# Fitting a minibinder to a tRNA-splicing endonuclease

The starting design is an 81-residue minibinder that rests its second and third helices against the tRNA-splicing endonuclease (endA) of Methanosarcina mazei. All structures and outcomes here are computed predictions, with no experiment behind them.

Target sequence: MNLLKTQLKGDRVLAGKEAVAELYKTGYFGRPKDDGLELSLVEAAYLQSRGKLDIELEGKLLGFRAFFEQASLRQQNFELKYIVYKDLKERGYYVQPSAADFRVYPRGSHPGKSAAKIFVHVLSERQPLSVKLLQESVASAENVHKQFILAVVDEESDLTFYEIKSASPKGEMPEPFPAVKADATFLEDRVIAWDAEASGALYSRGFYGKMLDPERLQLSLVESLYLFSRGVIVVRDRKGKIFSFDEFVEKASEIEGSFLRKYSAYKALRDSGHVVKTGFKFGTHFRVYRKVESIEKIPHSEYLVNVIPEDYEFRLPVMSGAVRLANSVRKRMLFAVEKGEEVEYLDIGRVKM

Starting binder sequence: SPEVQEEIQKLLKEIQDLAKRAQEMGDPRAARLVQFLARAIKLFLERLLETGDELLLELAKQFIKRLEQRVKQLEQQAEEG

Predicted structure:
């Protein structure tokens, strides 16, 4: 049986018209052109490894090793893309390489039956992942109603897949009570509210802070600024002088690294109707509740949240650890991306393909 | 009171003007801080409209004065550097 002859040119492998019938119509490999079939480098490597075609460069037949080395020089991350392409093909997916990495059809579907529903981007665990580029990729996929999946290849060539979505979390809590003139004092690294009635209402109805005793409420710095900015509390120093917002922010920033970034997410989550508490026990900035009806029966929180700047670059082992921890406690992992005073959310979860 | 409402509108305009001056600086971090502080004072004034508490009005005036001093300092640094 004669194998299909093909030619390596640039970052493509070109085959004659007979390849359309043998490869495209039977398996949807490549892209039909006027004079034949154009294959991506990963498709060509996969088909060569299965004995479906021969590849020539400048009249010389290339074996698999020689072609693989040529492809590696011609395409960034070729080795990682081949590993992912081969795995998805062996799982039974139809996979279409594109200018992005891959368009993938759901199980039981193919190009002749439906549109591709999944975009897959390929990275090594060692490569940084720009949050800005990630947000753009996710938005592009969502604009055309596609799922976005990140395929991470580790040093042993094992694959982990993450689904990444934009999110707009909304809670069901009513507006906080106005407790005008509840006096509070900034002491060391936290704030104490002194008024028993206001403290009780803030704790039992707003789920702010923690009662220091039956009459006094201890507040975190983000909780304090939120309530202070709304006139619910007035914050004083030890000498009784009322903080300005500038003075409060300056002192809080000396105590907490990235205070304003953390606060922007706190405010956004509270403003959208959530109860927000420290996530320290989970290694995150916040744990977030969609609704809490009483202090005596607190439900499981729905989200863990980490706040990141818009120019952030994920280190994939750190991202993987955060996502794994959230899953182990049955929560969603959100990354709150600070853009000025606005916040955009990425929901990152591990999925099985 | 109509007199309090008129004064609050004047203060809101002052805050808006300070935030606009911050946007015209060449320092994005300074502009973001000033806009954050201006929004905090605005929310405080909106609370005053709901409650009519004259203490909040006096505090808002003090906060605006401090913000104006901060904006002047930042503008002066931008001209020197």
């Amino acid at each position: 049986m004669n194998l299909l002859k093909t030619q390596l040119k640039g970052d493509r492998v070109l085959a004659g018209k007979e390849a359309v019938a043998e490869l495209y119509k039977t398996g949807y490999f490549g892209r039909p052109k006027d004079d034949g079939l154009e294959l991506s480098l990963v498709e060509a490597a996969y088909l060569q490894s299965r004995g479906k075609l021969d590849i020539e460069l400048e009249g010389k037949l290339l074996g698999f090793r020689a072609f693989f080395e040529q492809a590696s020089l011609r395409q960034q991350n070729f080795e990682l893309k081949y590993i992912v392409y081969k795995d998805l093909k062996e799982r039974g997916y139809y996979v279409q390489p594109s200018a992005a990495d891959f368009r993938v059809y759901p199980r039981g579907s193919h190009p002749g039956k439906s549109a591709a529903k999944i975009f897959v981007h390929v990275l090594s665990e060692r490569q940084p992942l720009s949050v800005k580029l990630l947000q753009e990729s996710v938005a592009s996929a969502e604009n055309v109603h596609k799922q976005f999946i990140l395929a991470v290849v580790d040093e042993e060539s094992d694959l982990t897949f993450y689904e990444i979505k934009s999110a707009s979390p909304k809670g069901e809590m009513p507006e906080p009570f106005p407790a005008v003139k509840a006096d509070a004092t900034f002491l060391e690294d936290r704030v104490i509210a002194w008024d028993a009635e206001a403290s009780g209402a803030l704790y039992s109805r707003g789920f702010y802070g923690k009662m220091l005793d039956p009459e006094r409420l201890q507040l975190s710095l983000v909780e304090s600024l939120y309530l202070f900015s709304r006139g619910v509390i007035v914050v004083r120093d030890r000498k009784g002088k009322i903080f300005s917002f500038d003075e409060f922010v300056e002192k809080a920033s000396e105590i907490e690294g990235s205070f304003l970034r953390k606060y922007s997410a706190y405010k956004a989550l509270r403003d959208s109707g959530h109860v927000v508490k420290t996530g320290f026990k989970f290694g995150t900035h916040f744990r977030v509740y969609r609704k809490v009806e009483s202090i005596e029966k607190i439900p499981h929180s729905e989200y863990l949240v980490n706040v990141i700047p818009e120019d952030y670059e994920f280190r994939l082992p750190v991202m993987s650890g955060a996502v794994r921890l959230a899953n182990s406690v049955r929560k969603r992992m959100l990354f709150a991306v600070e853009k000025g005073e606005e916040v955009e959310y990425l929901d990152i979860g591990r999925v099985k393909m | 009171s109509p007199e309090v409402q008129e004064e609050i509108q004047k203060l809101l305009k002052e805050i808006q003007d300070l935030a606009k001056r911050a946007q015209e600086m060449g320092d994005p971090r300074a502009a973001r801080l000033v806009q954050f502080l201006a929004r905090a004072i605005k929310l405080f004034l909106e609370r005053l409209l709901e409650t009519g508490d004259e203490l909040l009005l006096e505090l808002a005036k003090q906060f605006i004065k401090r913000l104006e001093q901060r904006v002047k300092q930042l503008e002066q640094q931008a001209e020197e550097g």

The binder's Leu37, Ala40, Ile41, Phe44 and Phe63 gather around the target's Phe245. Nearby, binder Phe36 lies against target Leu225, Leu260 and Tyr263, while binder Arg66 and Arg70 form salt bridges with target Asp246.

## Around the target's Phe245

What happens to binding with Arg32 to Val, Phe44 to Thr and Leu59 to Val? Predicted binding falls, so the start remains the working design. The old side chains meet target Gly340 (from Arg32), Gly231 and Phe245 (from Phe44), and Ile242 (from Leu59). Their shorter replacements may not reach, but this candidate has no reliable pose to show it.

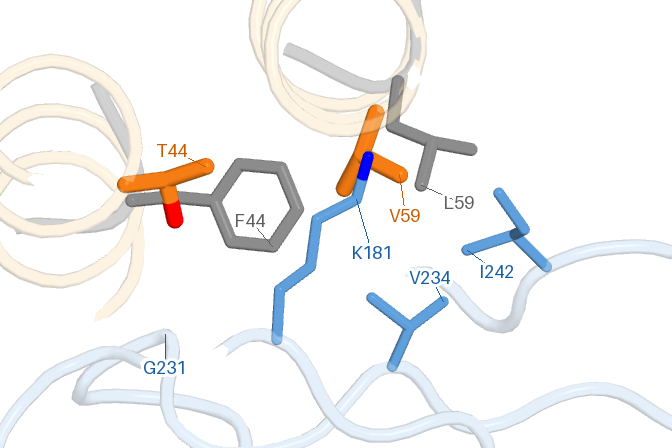
Phe44 to Thr and Leu59 to Val, with the old binder overlaid on the new pose, old side chains gray, new ones orange, and target Lys181, Gly231, Val234 and Ile242 blue. Here and below, any dashes link polar atoms that lie close in one sampled model; the text follows the consensus of the predictions, so the two can differ.

Would Ala40 to Val with Phe44 to Leu raise or lower binding? Lower it, the prediction says, and neither edit is kept. Both original residues touch target Phe245. A larger residue at 40 may not make up for losing the ring at 44, although the new contacts are uncertain.

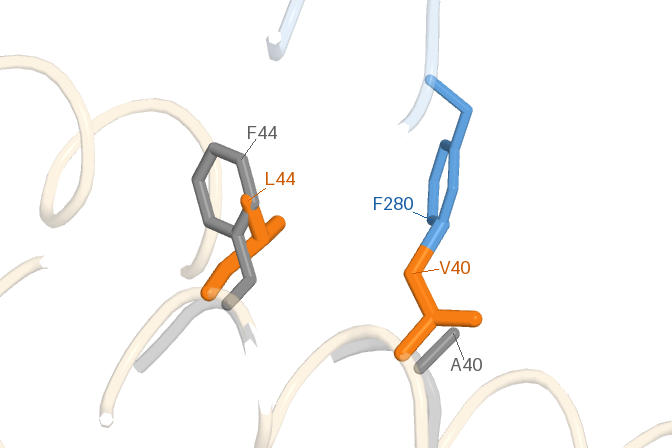
Phe44 to Leu and Ala40 to Val, with target Phe280 and the old binder overlaid on the new pose.

Do Ala40 to Gly, Phe44 to Leu and Phe63 to Trp favour binding or disfavour it? They are predicted to disfavour it and are dropped. Binder Phe63 normally lies against target Phe228, Ser244 and Phe245. Tryptophan could crowd that spot, and glycine tends to destabilise helices, but without a dependable pose the cause stays open.

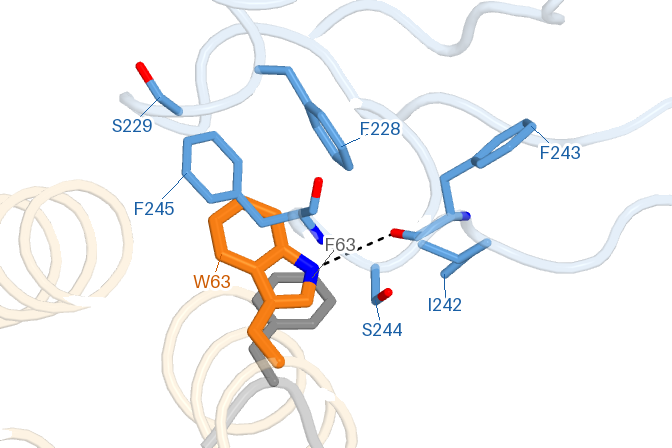
Phe63 to Trp, with target Phe228, Ser244 and Phe245.

Could Leu37 to Ile, Ala40 to Thr and Phe63 to Tyr change the binder's hold? Yes, the modelled hold is tighter, and this becomes the working design. Ile37 and Tyr63 keep their predecessors' partners, while Thr40 reaches target Ser229 as well as Phe245. Fuller packing at 40 may outweigh the loss of binder Phe44's backbone hydrogen bond to Ser229, though no edit is tested alone.

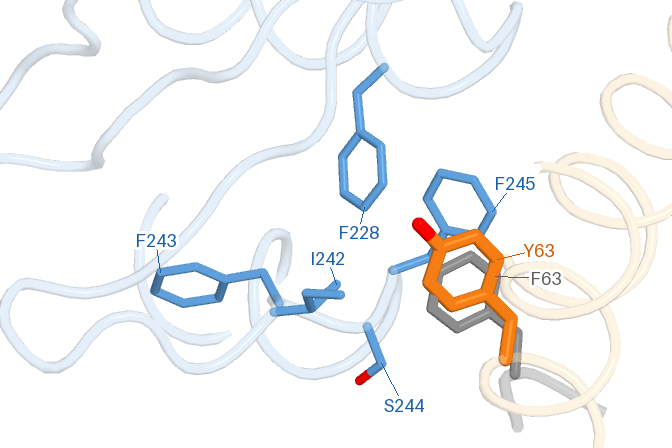
Phe63 to Tyr, with target Phe228, Ser244 and Phe245.

Do Phe44 to Leu, Leu56 to Tyr and Tyr63 to Phe make a better or a worse binder? A far worse one, as computed, so the working design stands. Beforehand, Phe44 and Tyr63 both touch target Phe245, and Leu56 touches target Lys181. The candidate cannot be placed with confidence. Suspicion falls on losing Phe44, which the earlier setbacks share.

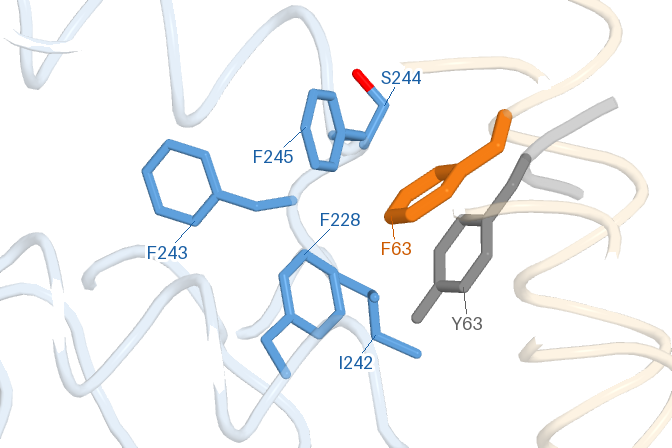
Tyr63 to Phe, with target Phe228, Ser244 and Phe245.

Is binding up, down or flat after Ile37 to Leu, Thr40 to Asn, Leu43 to Trp and Tyr63 to Met? Up, by prediction, and all four edits carry forward. Asn40 hydrogen-bonds to target Ser229 and Tyr263 while still touching Phe245. Where Leu43 only grazes target Ser229 and Lys267, the broad Trp43 ring rests on Tyr263 and Lys267. Leu37 keeps the same partners, Met63 meets target Ser244 and Phe245, and binder Phe44 regains its backbone hydrogen bond. Any of these may contribute.

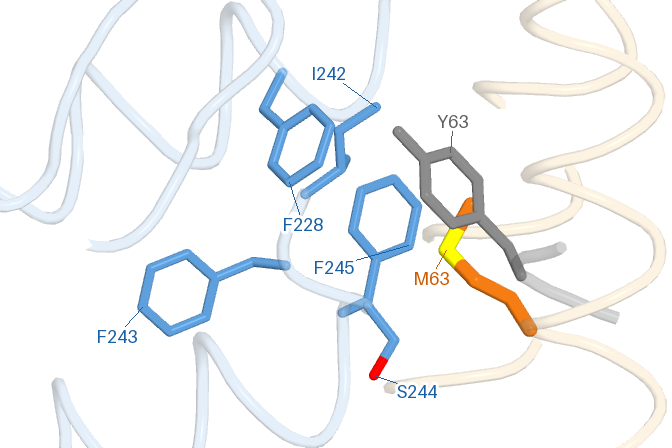
Tyr63 to Met, with target Phe228, Ser244 and Phe245.

## The charged rim and the patch at target Phe228

What is the consequence of Arg47 to Gln with Arg66 to Tyr? Predicted binding is reduced, and both are set aside. Arg47 hydrogen-bonds to the backbone of target Arg230, while Arg66 bonds to target Ser244 and forms salt bridges with Asp246 and Glu247. The candidate sits differently, with Tyr66 on target Phe280 and Lys281 and Gln47 brushing Pro317 and Val318. Losing the charge that matches the acidic patch plausibly contributes to the move.

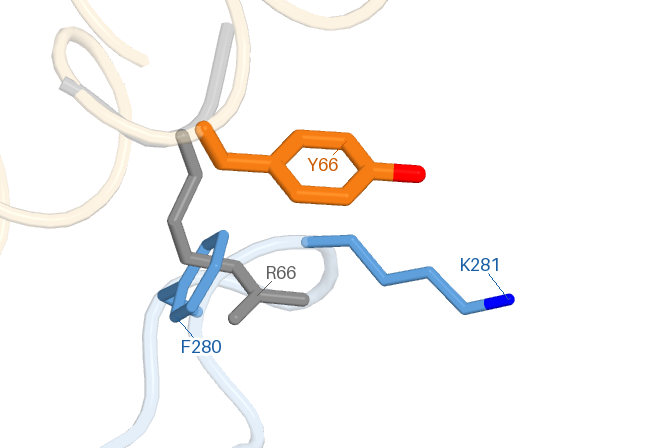
Arg66 to Tyr, with target Phe280 and Lys281 and the old binder overlaid on the new pose.

Would Met63 to Phe alone raise or lower binding? It is expected to lower it sharply, so Met63 stays against target Ser244 and Phe245. No trustworthy pose emerges. Since the starting design accommodates Phe63, the trouble probably depends on context: flexible methionine may adapt to the present neighbours where a rigid ring cannot.

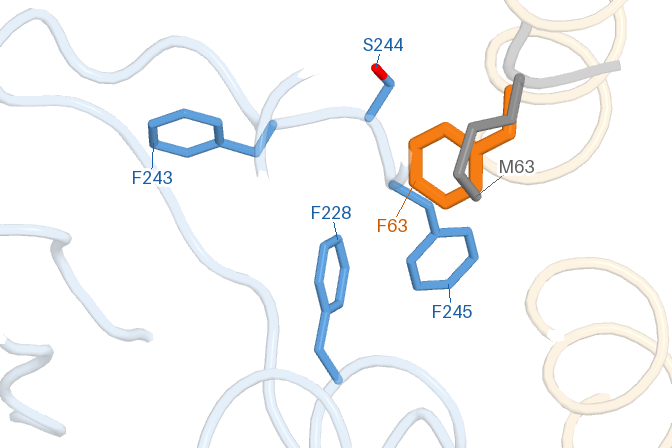
Met63 to Phe, with target Phe228, Ser244 and Phe245.

Does Glu50 to Tyr favour binding or disfavour it? Neither, it seems from the prediction, and Glu50 is retained. Neither side chain makes lasting contact with the target. Elsewhere, binder Asn40 and Trp43 gain packing against target Ser229 and Phe177 respectively, without evident benefit.

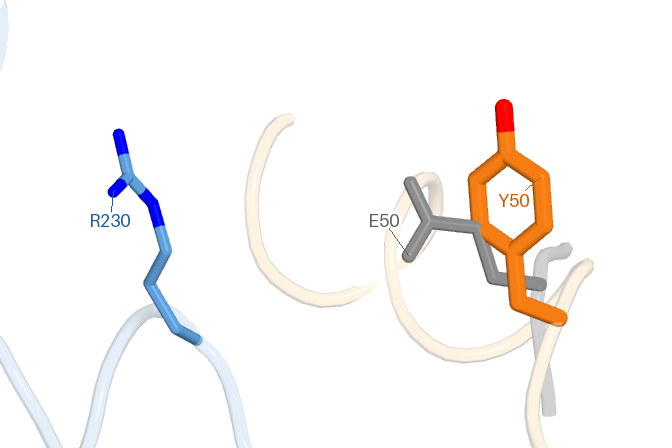
Glu50 to Tyr, with target Arg230.

## Where the hydrophobic centre meets the rim

Could Asn40 to Ile with Trp43 to Glu change the hold? Yes, the predicted hold is far tighter, making this the working design. Ile40 gives up asparagine's hydrogen bonds and nestles against target Leu225 and Phe245. Glu43 trades tryptophan's ring contacts for salt bridges with target Arg230 and Lys267, and binder Leu37 now reaches target Val249. The likely explanation is a nonpolar side chain facing nonpolar ones and an acid facing bases, though their shares cannot be separated.

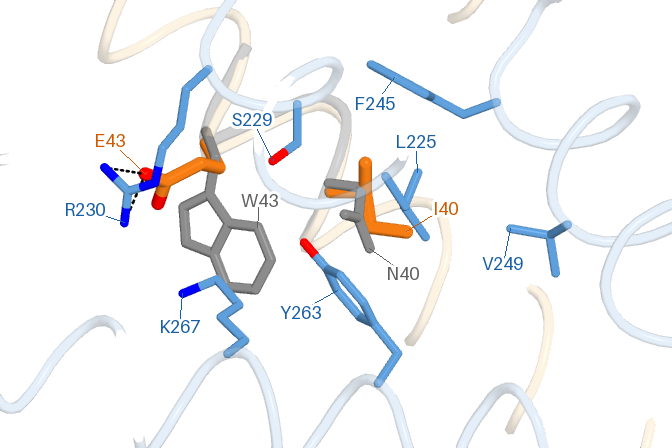
Trp43 to Glu and Asn40 to Ile, with target Leu225, Arg230, Phe245 and Lys267.

Is the binder better or worse with Glu43 to Tyr, Phe44 to Leu and Met63 to Trp? Much worse in the prediction, so none is kept. These edits remove the acid paired with target Arg230 and Lys267 and reshape the packing around Phe245. Either could be costly, but where this candidate sits is unclear.

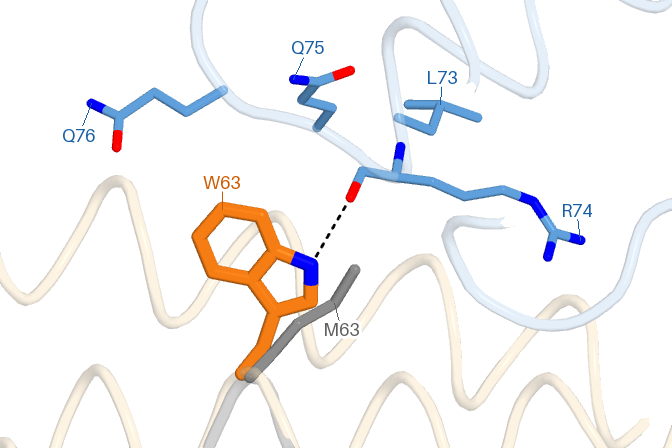
Met63 to Trp, with target Leu73, Arg74, Gln75 and Gln76 and the old binder overlaid on the new pose.

Up, down or flat after Val4 to Ile and Met63 to Phe? Computed binding is flat, and the working design is unchanged. Position 4 has no stable target contact either way. Phe63 takes over methionine's contacts with target Phe228, Ser244 and Phe245, suggesting that the ring is tolerated alongside Ile40 and Glu43. Binder Phe44 and Arg66 lose hydrogen bonds and Arg70 its salt bridge, with no apparent net cost.

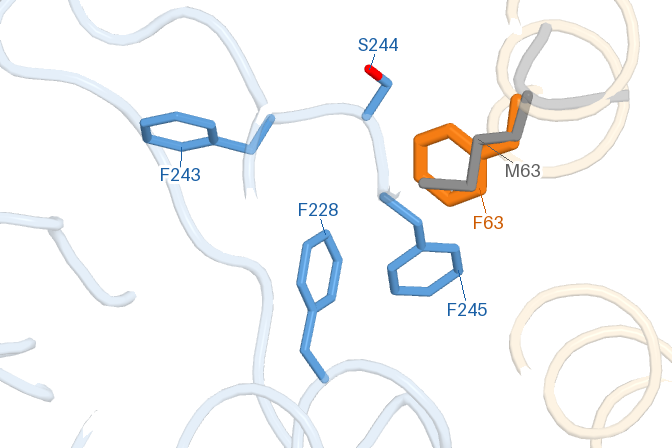
Met63 to Phe, with target Phe228, Ser244 and Phe245.

What becomes of binding with Phe36 to Tyr, Ile40 to Trp and Phe44 to Leu? It is predicted to fall steeply, and the edits are discarded. Phe36 sits among target Leu225, Val249, Leu260 and Tyr263, where a hydroxyl may be unwelcome. Tryptophan may overfill the space at 40, and the ring at 44 is gone again. With no reliable pose, these remain inferences.

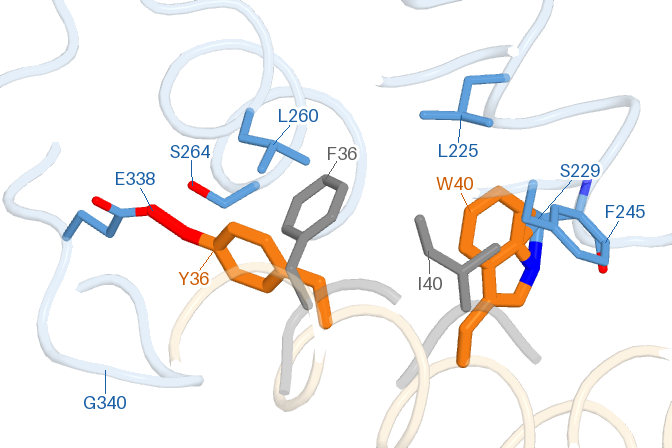
Ile40 to Trp and Phe36 to Tyr, with target Leu225, Phe245 and Leu260.

Would Gln35 to Arg with Met63 to Phe raise or lower binding? Neither, as modelled, so the working design stays. Gln35 has no lasting partner, Arg35 only skims target Glu341, and Phe63 again keeps methionine's partners. Binder Arg39 gains a hydrogen bond to the Glu341 backbone but approaches the like-charged target Lys267, effects that may cancel.

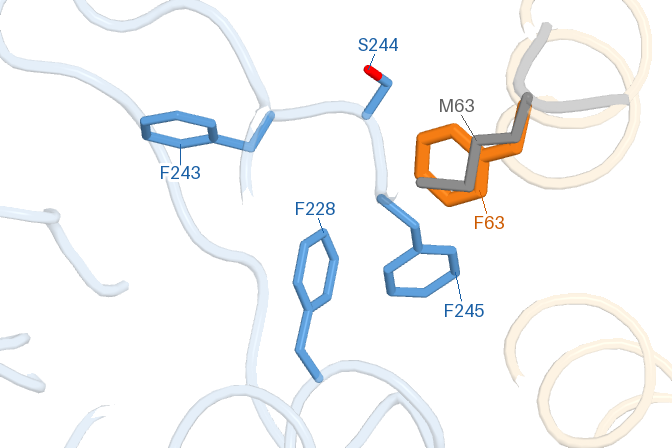
Met63 to Phe, with target Phe228, Ser244 and Phe245.

## The whole interface

The best design overall is the candidate that introduces Ile40 and Glu43. It differs from the start by Ala40 to Ile, Leu43 to Glu and Phe63 to Met, and is predicted to bind far better, with a confidently modelled interface.

Final binder sequence: SPEVQEEIQKLLKEIQDLAKRAQEMGDPRAARLVQFLARIIKEFLERLLETGDELLLELAKQMIKRLEQRVKQLEQQAEEG

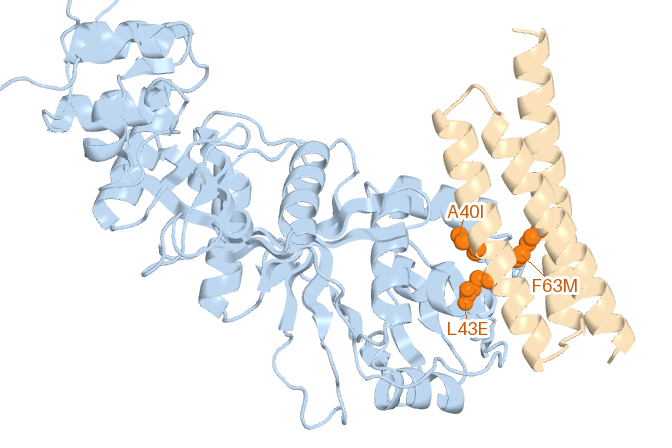
The final complex, with the target pale blue, the binder pale orange and side chains that differ from the start as orange spheres.

The predictions favour a nonpolar cluster of binder Leu37, Ile40, Ile41, Phe44 and Met63 around target Phe245, with Phe36 on the adjoining hydrophobic patch. Position 40 does best with a medium-sized nonpolar side chain, in combination with an acid at 43 facing target Arg230 and Lys267. Arginines at 66 and 70 complement the acidic patch at target Asp246, and binder Asp53 pairs with target Lys181.

They argue against replacing Phe44, since every candidate lacking it fares worse, although always with other edits present. The same caveat applies to removing Arg66 or placing tryptophan at 40 or 63. Phenylalanine at 63 is tolerated in some settings and very costly in another, so methionine looks the safer choice.